# Mutating a minibinder against 4a-hydroxytetrahydrobiopterin dehydratase

The starting design was a helical minibinder of 91 residues, modelled against a helix and the neighbouring strand of 4a-hydroxytetrahydrobiopterin dehydratase from a Candidatus Saccharibacteria bacterium.

Target: MSQTPIRSKIGIITRVWNEENNKLVREFTFADFKSALKFVNKLGDIAENMNHHPDIELSWGKVRISLTTHSSNGITENDRKLANKIDEIIN

Starting design: SMSFSEFLRELEKKRPYLKIVFELEMMKEFVKNAKKEKGEVTLDDLADRLLKIFSEVGIPIPEDQKEGMKEFLKEKFKEAMEEVKKEEAAQ

Folding the sequences together gives this model.
Amino acid sequence: MSQTPIRSKIGIITRVWNEENNKLVREFTFADFKSALKFVNKLGDIAENMNHHPDIELSWGKVRISLTTHSSNGITENDRKLANKIDEIIN
Amino acid sequence: SMSFSEFLRELEKKRPYLKIVFELEMMKEFVKNAKKEKGEVTLDDLADRLLKIFSEVGIPIPEDQKEGMKEFLKEKFKEAMEEVKKEEAAQ
Repeated sequence: MSQTPIRSKIGIITRVWNEENNKLVREFTFADFKSALKFVNKLGDIAENMNHHPDIELSWGKVRISLTTHSSNGITENDRKLANKIDEIIN
Repeated sequence: SMSFSEFLRELEKKRPYLKIVFELEMMKEFVKNAKKEKGEVTLDDLADRLLKIFSEVGIPIPEDQKEGMKEFLKEKFKEAMEEVKKEEAAQ
């Protein structure tokens, strides 16, 4: 299976979603805080539409996203679907 | 006045899946970037700048909480501004 292409416009710390401690994790970087916050707002709309909520750590120019299903104590298909939709924001 | 945790809870009410992490190093980067743009900045300038960013990206701040949020942000920027000044003096 090929890896998801890296989107280079803003700078991305990781190339793909990594599995860490039963979570899918990815970090994104941005030129400034406003750009990072805009991305988080778009992500928020997707999460609300799916009724599946990620953990989002927003700092200056960086967004760290962790996906897991707490009721299952691990990664489920809903987490993978959300990860794919998040990647579509970036392309 | 509004505490940092009260501020986060208000943002989380609008975006319940979003956890924003405001750390000292992130606040320092905010100060540094504001100074690059404006030269000297006050605590008022920094707090207003951050509140404006939330408004611009579509995260509403309740009107009856804006003064408390501004005072809270000014307190958080105090430590960051002192550390930036120390770093500049040590060059």

The binder's second helix, including Y17 to V21, lay beside the target strand, with backbone hydrogen bonds to I56 and L58. Its third helix gathered M26, E29, F30 and N33 around the target's W60, on a loop. Its fourth helix covered F33, K34, L37 and K38 on the target helix, where binder E56 formed a salt bridge with K34.

Every structure and binding outcome here was computed, and none was measured. Each trial mutated the best design so far, called the reference. Mutated positions always belong to the binder.

## Trial 1: L to M at position 50

The L to M variant at position 50 was predicted to bind far more strongly. Both side chains, on the fourth helix, rested against target F33, but flexible methionine may have let the binder settle differently. The pose shifted, and binder Y17 left target H53 to meet L37 and V40 and hydrogen-bond to N41. This became the reference.

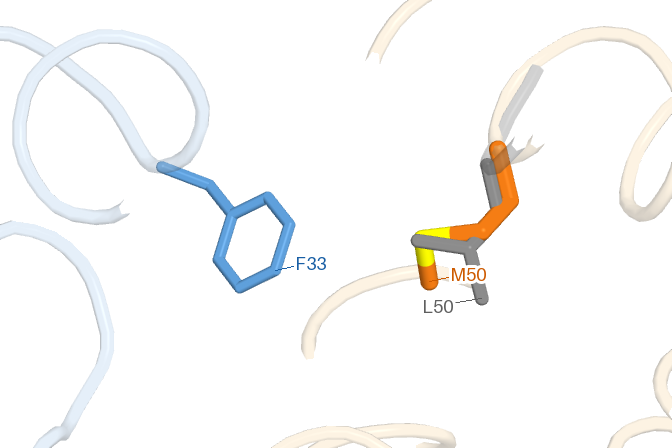
L to M at position 50 beside target F33, with the old side chain gray, the new one orange and the target's residues blue. Only one of the repeated predictions is pictured each time, with dashes for its possible hydrogen bonds; the text goes by what most predictions agree on, which may be fewer bonds.

## Trial 2: E to I at position 29

According to the prediction, E to I at position 29 made the binder far worse at holding the target. Glutamate had lain against target W60, and its long, unbranched stem may suit that ring better than branched isoleucine. The variant could not be placed reliably, so this explanation is tentative.

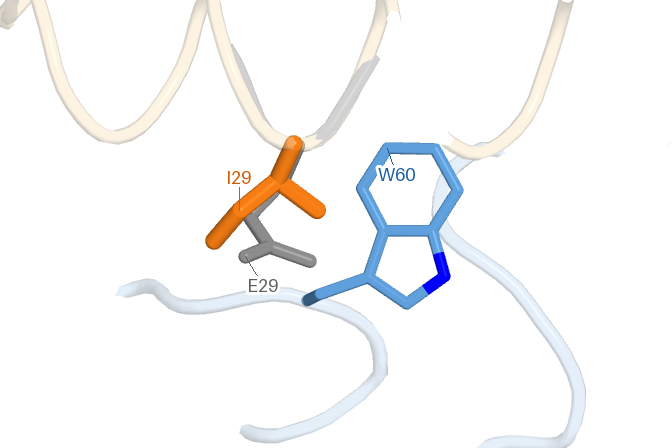
E to I at position 29 near target W60, with the variant laid onto the earlier pose.

## Trial 3: F to Y at position 30

Against the reference, F to Y at position 30 was predicted to leave a far poorer binder. Phenylalanine had touched both F33 and W60 of the target, whereas tyrosine kept only W60. The pose shifted, and binder Y17 lost target L37, V40 and N41. The rearrangement may have mattered more than the added hydroxyl itself.

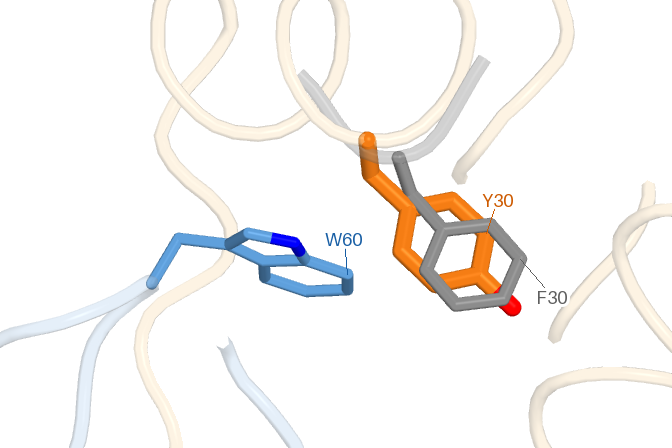
F to Y at position 30 beside target W60.

## Trial 4: I to Q at position 53

With I to Q at position 53, the modelled binding was far weaker. Isoleucine, on the fourth helix, had covered target F33 and K34, but glutamine reached only K34. A polar amide is probably a poor cover for a phenyl ring. The pose also moved, again pulling binder Y17 off target L37, V40 and N41.

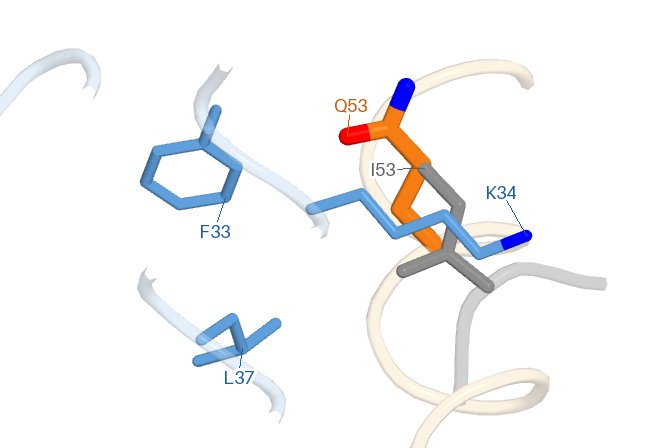
I to Q at position 53 with target F33, K34 and L37.

## Trial 5: I to F at position 59

The prediction for I to F at position 59 was a weaker hold on the target. This loop residue touched target L37 in either form, but the larger ring may have needed more room. In the shifted pose, binder Y17 left target L37 and V40, and binder R15 lost a hydrogen bond to target N41.

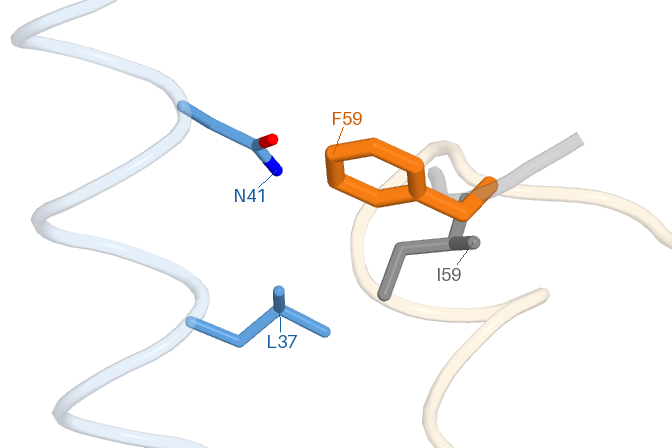
I to F at position 59 near target L37 and N41.

## Trial 6: K to L at position 13, E to R at position 29

Together, K to L at position 13 and E to R at position 29 were predicted to leave a far poorer binder. Position 13, on the first helix, had no lasting target contact before or after. Arginine lay against target W60 as glutamate had, despite its opposite charge, while binder Y17 lost its contacts on the target helix. Neither mutation could be blamed separately.

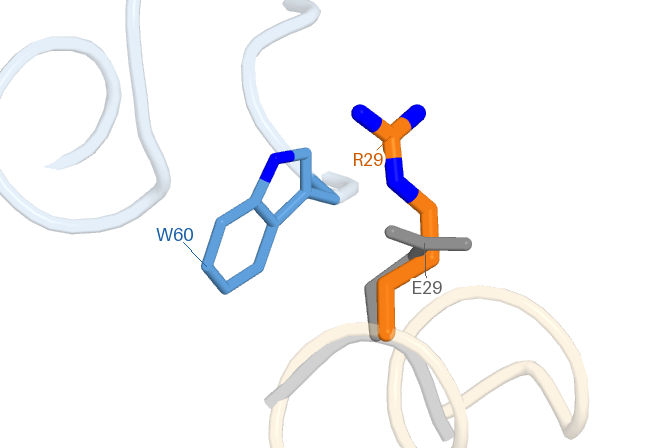
E to R at position 29 beside target W60.

## Trial 7: Y to L at position 17

The Y to L variant at position 17 probably bound less strongly, by the calculation. Tyrosine had spanned target L37, V40 and N41, and hydrogen-bonded to N41. Leucine, shorter and unable to make that bond, kept only V40. A new hydrogen bond from binder N33 to target W60 apparently did not make up the loss.

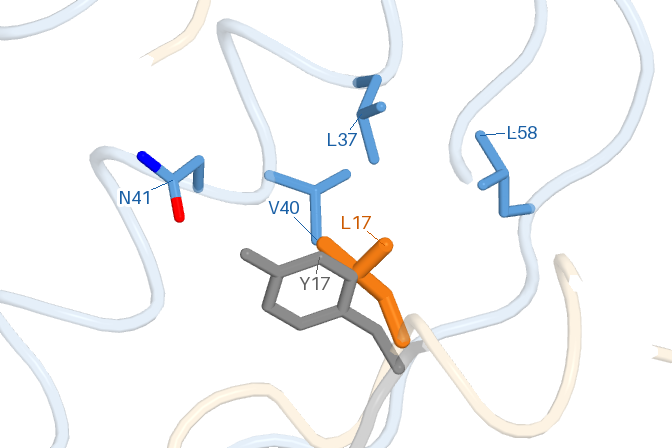
Y to L at position 17 with target L37, V40, N41 and L58.

## Trial 8: V to W at position 21

According to the prediction, V to W at position 21 left the binder far worse at holding the target. In the reference, valine sat against target F33. Tryptophan lost that contact and merely grazed E57 and L58, suggesting that the space was too small for an indole ring. Binder Y17 also lost target L37 and its hydrogen bond to N41.

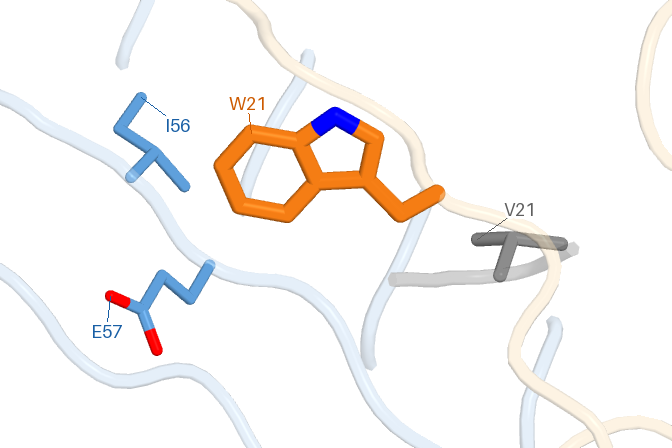
V to W at position 21 near target I56 and E57.

## Trial 9: M to L at position 26

Compared with the reference, M to L at position 26 gave a far poorer predicted binder. Methionine had reached target F33, L58 and S59. Leucine kept F33 and S59 but traded L58 for W60, and the pose shifted, taking binder Y17 off the target helix. Methionine's long, unbranched shape seemed to matter beyond its hydrophobicity.

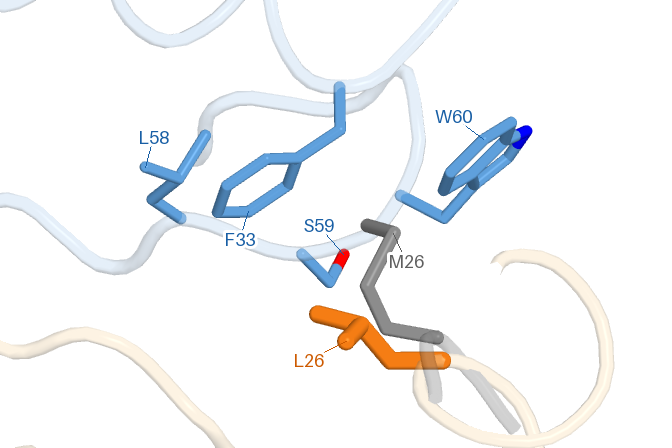
M to L at position 26 among target F33, L58, S59 and W60.

## Trial 10: V to I at position 57

The V to I variant at position 57 was expected to bind far less strongly. Valine, on the fourth helix, had nestled against target L37 and K38 while its backbone hydrogen-bonded to N41. An extra carbon might have crowded that spot, but the variant had no dependable placement from which to judge.

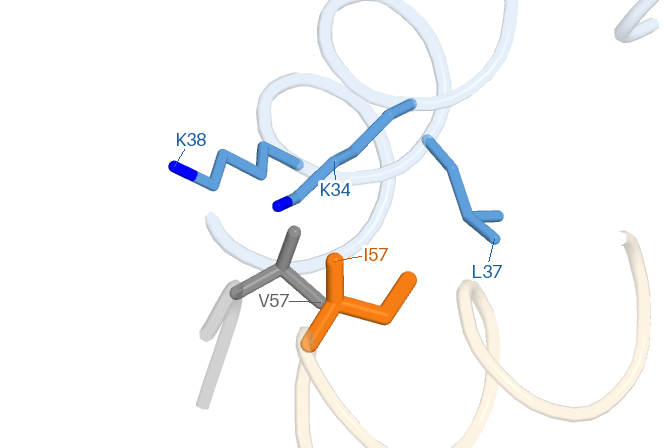
V to I at position 57 with target K34, L37 and K38.

## Trial 11: I to Q at position 20

By the prediction, I to Q at position 20 made the binder better at holding the target. Isoleucine had simply leaned on target L58, whereas glutamine hydrogen-bonded to the backbone of I56 and L58. An exposed strand edge offers both donors and acceptors, which an amide can plausibly match. The reference now carried M50 and Q20.

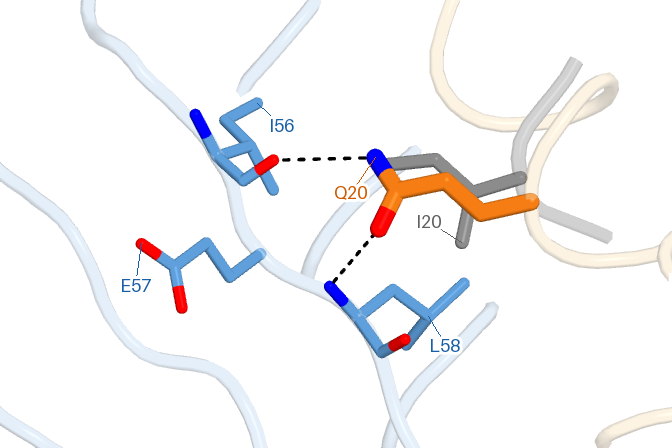
I to Q at position 20 along target I56, E57 and L58.

## Trial 12: F to Y at position 30, N to Q at position 33

Against the reference, F to Y at position 30 with N to Q at position 33 left predicted binding about the same. Glutamine lay on target W60 as asparagine had, and this time tyrosine kept both target F33 and W60. Tyrosine's effect thus seemed to depend on context, though binder Q20 and Q33 were both new since trial 3. The pair was not kept.

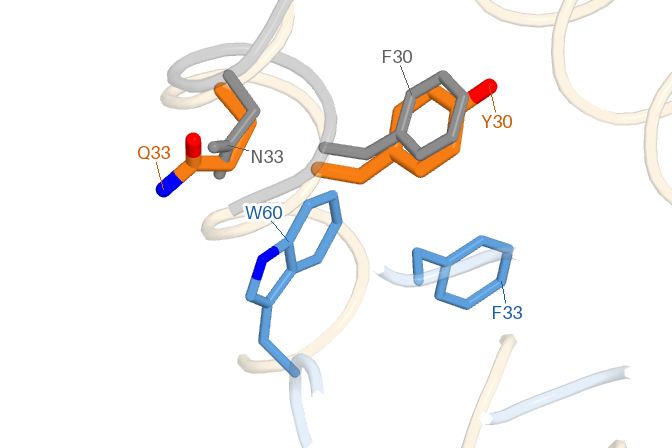
F to Y at position 30 and N to Q at position 33 beside target F33 and W60.

## Trial 13: M to N at position 26

The M to N variant at position 26 was predicted to bind less strongly. Asparagine hydrogen-bonded to the backbone of target L58 and W60 and still touched S59, but gave up methionine's nonpolar contacts with F33, L58 and W60. As with leucine, the shorter side chain probably filled this space less well, and the new bonds did not compensate.

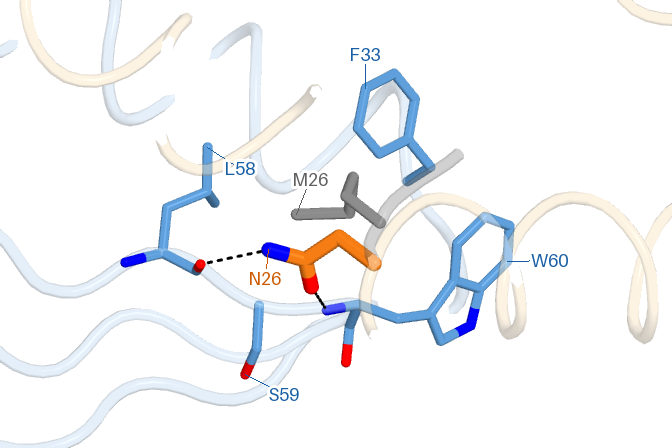
M to N at position 26 among target F33, L58, S59 and W60.

## Trial 14: Y to W at position 17, N to H at position 33

According to the prediction, Y to W at position 17 with N to H at position 33 improved the binder's hold. Tryptophan gave up tyrosine's hydrogen bond to target N41 but spread across L37, V40, N41 and I56, bridging helix and strand. Histidine kept asparagine's contact with target W60 and added a hydrogen bond to it. Either mutation could have supplied the gain, and both joined the reference.

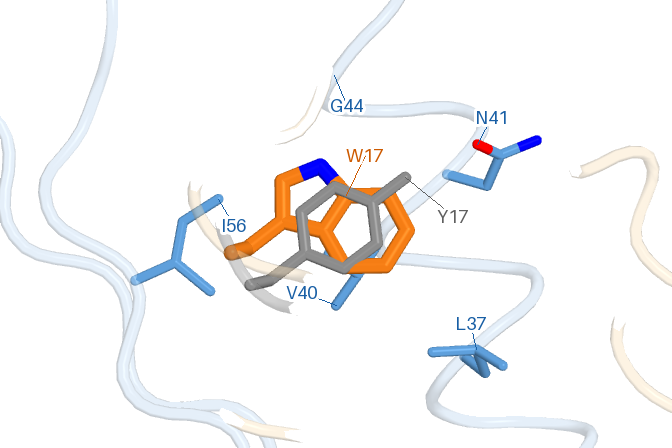
Y to W at position 17 with target L37, V40, N41, G44 and I56.

## Trial 15: W to M at position 17

Set against the new reference, W to M at position 17 gave a poorer predicted binder. Methionine still touched target L37, V40 and N41 but lost I56 on the strand. Together with the leucine result, this suggested that the patch suits a broad aromatic ring better than an aliphatic chain.

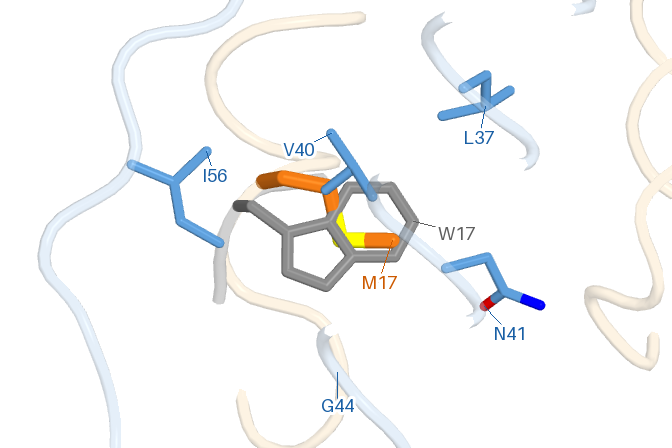
W to M at position 17 with target L37, V40, N41, G44 and I56.

## Trial 16: Q to Y at position 20

The Q to Y variant at position 20 probably bound about as strongly, going by the model. Tyrosine gave up the hydrogen bonds to the backbone of target I56 and L58 and lay across E57 and L58 instead, while binder M26 gained contact with target W60. Broader surface contact apparently stood in for hydrogen bonding. The reference kept Q20.

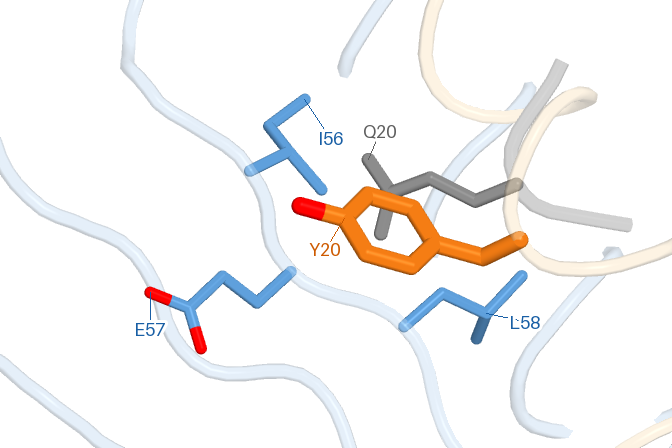
Q to Y at position 20 along target I56, E57 and L58.

## Trial 17: V to D at position 57

In the prediction, V to D at position 57 made the binder far worse at holding the target. Aspartate retained contact with target K38 and the backbone bond to N41, and added a hydrogen bond to K38's backbone, but it lost L37. Placing a charge where valine had covered a leucine was probably costly, even with lysines nearby.

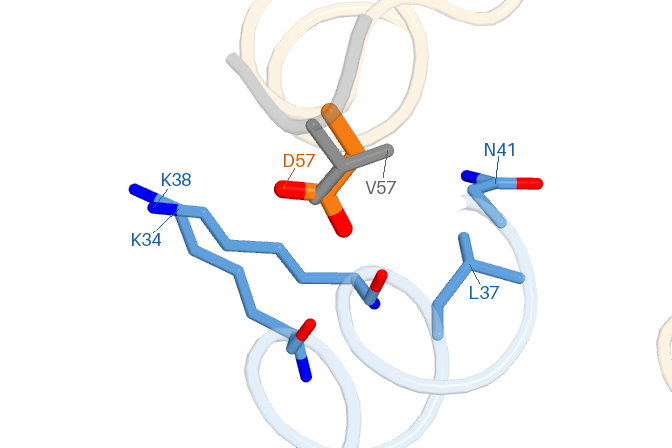
V to D at position 57 with target K34, L37, K38 and N41.

## Trial 18: Q to E at position 20, V to I at position 57

Against the reference, Q to E at position 20 with V to I at position 57 was predicted to leave a poorer binder. Glutamate, lacking glutamine's donor group, kept the bond to target L58's backbone but lost the one to I56, and sat against the like-charged E57. Isoleucine kept valine's contacts and added target K34, while binder I59 lost target L37. Both mutations may have contributed, although only isoleucine had been tried alone.

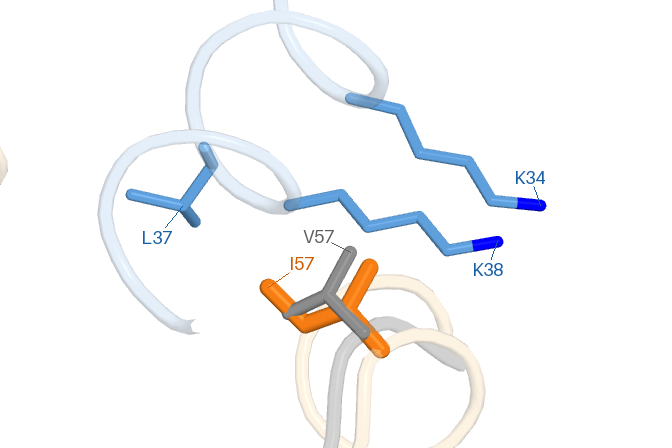
V to I at position 57 with target K34, L37 and K38.

## The final design and what the target wants

The best design came from trial 14 and carried W17, Q20, H33 and M50. It had a confidently modelled interface and was predicted to bind far better than the start.

Final design: SMSFSEFLRELEKKRPWLKQVFELEMMKEFVKHAKKEKGEVTLDDLADRMLKIFSEVGIPIPEDQKEGMKEFLKEKFKEAMEEVKKEEAAQ

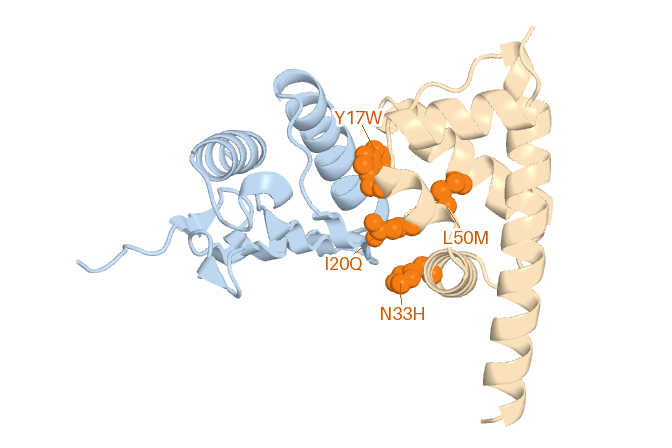
The final complex, with the target pale blue, the binder pale orange and the side chains that differ from the start as orange spheres.

The predictions favored a close nonpolar fit around target F33, supplied by binder V21, M26, F30, M50 and I53. Methionine was preferred to leucine at both 26 and 50, while a bulky ring at 21 or a polar amide at 26 or 53 fared worse.

Along the target helix, they favored a large aromatic at binder position 17, over target L37, V40 and N41. Many poorer variants lost contacts there even when the mutation lay elsewhere. Target L37 was also covered by binder F54, V57 and I59, and the predictions advised against enlarging 57 or 59, or putting aspartate at 57.

At the target's strand edge, they favored glutamine at binder position 20, with tyrosine about equal. Around target W60, they favored keeping binder E29, while H33 and its hydrogen bond had support only in partnership with W17. Across the site, the preferred designs used polar groups for the strand edge and loop without giving up nonpolar cover of target F33 and L37.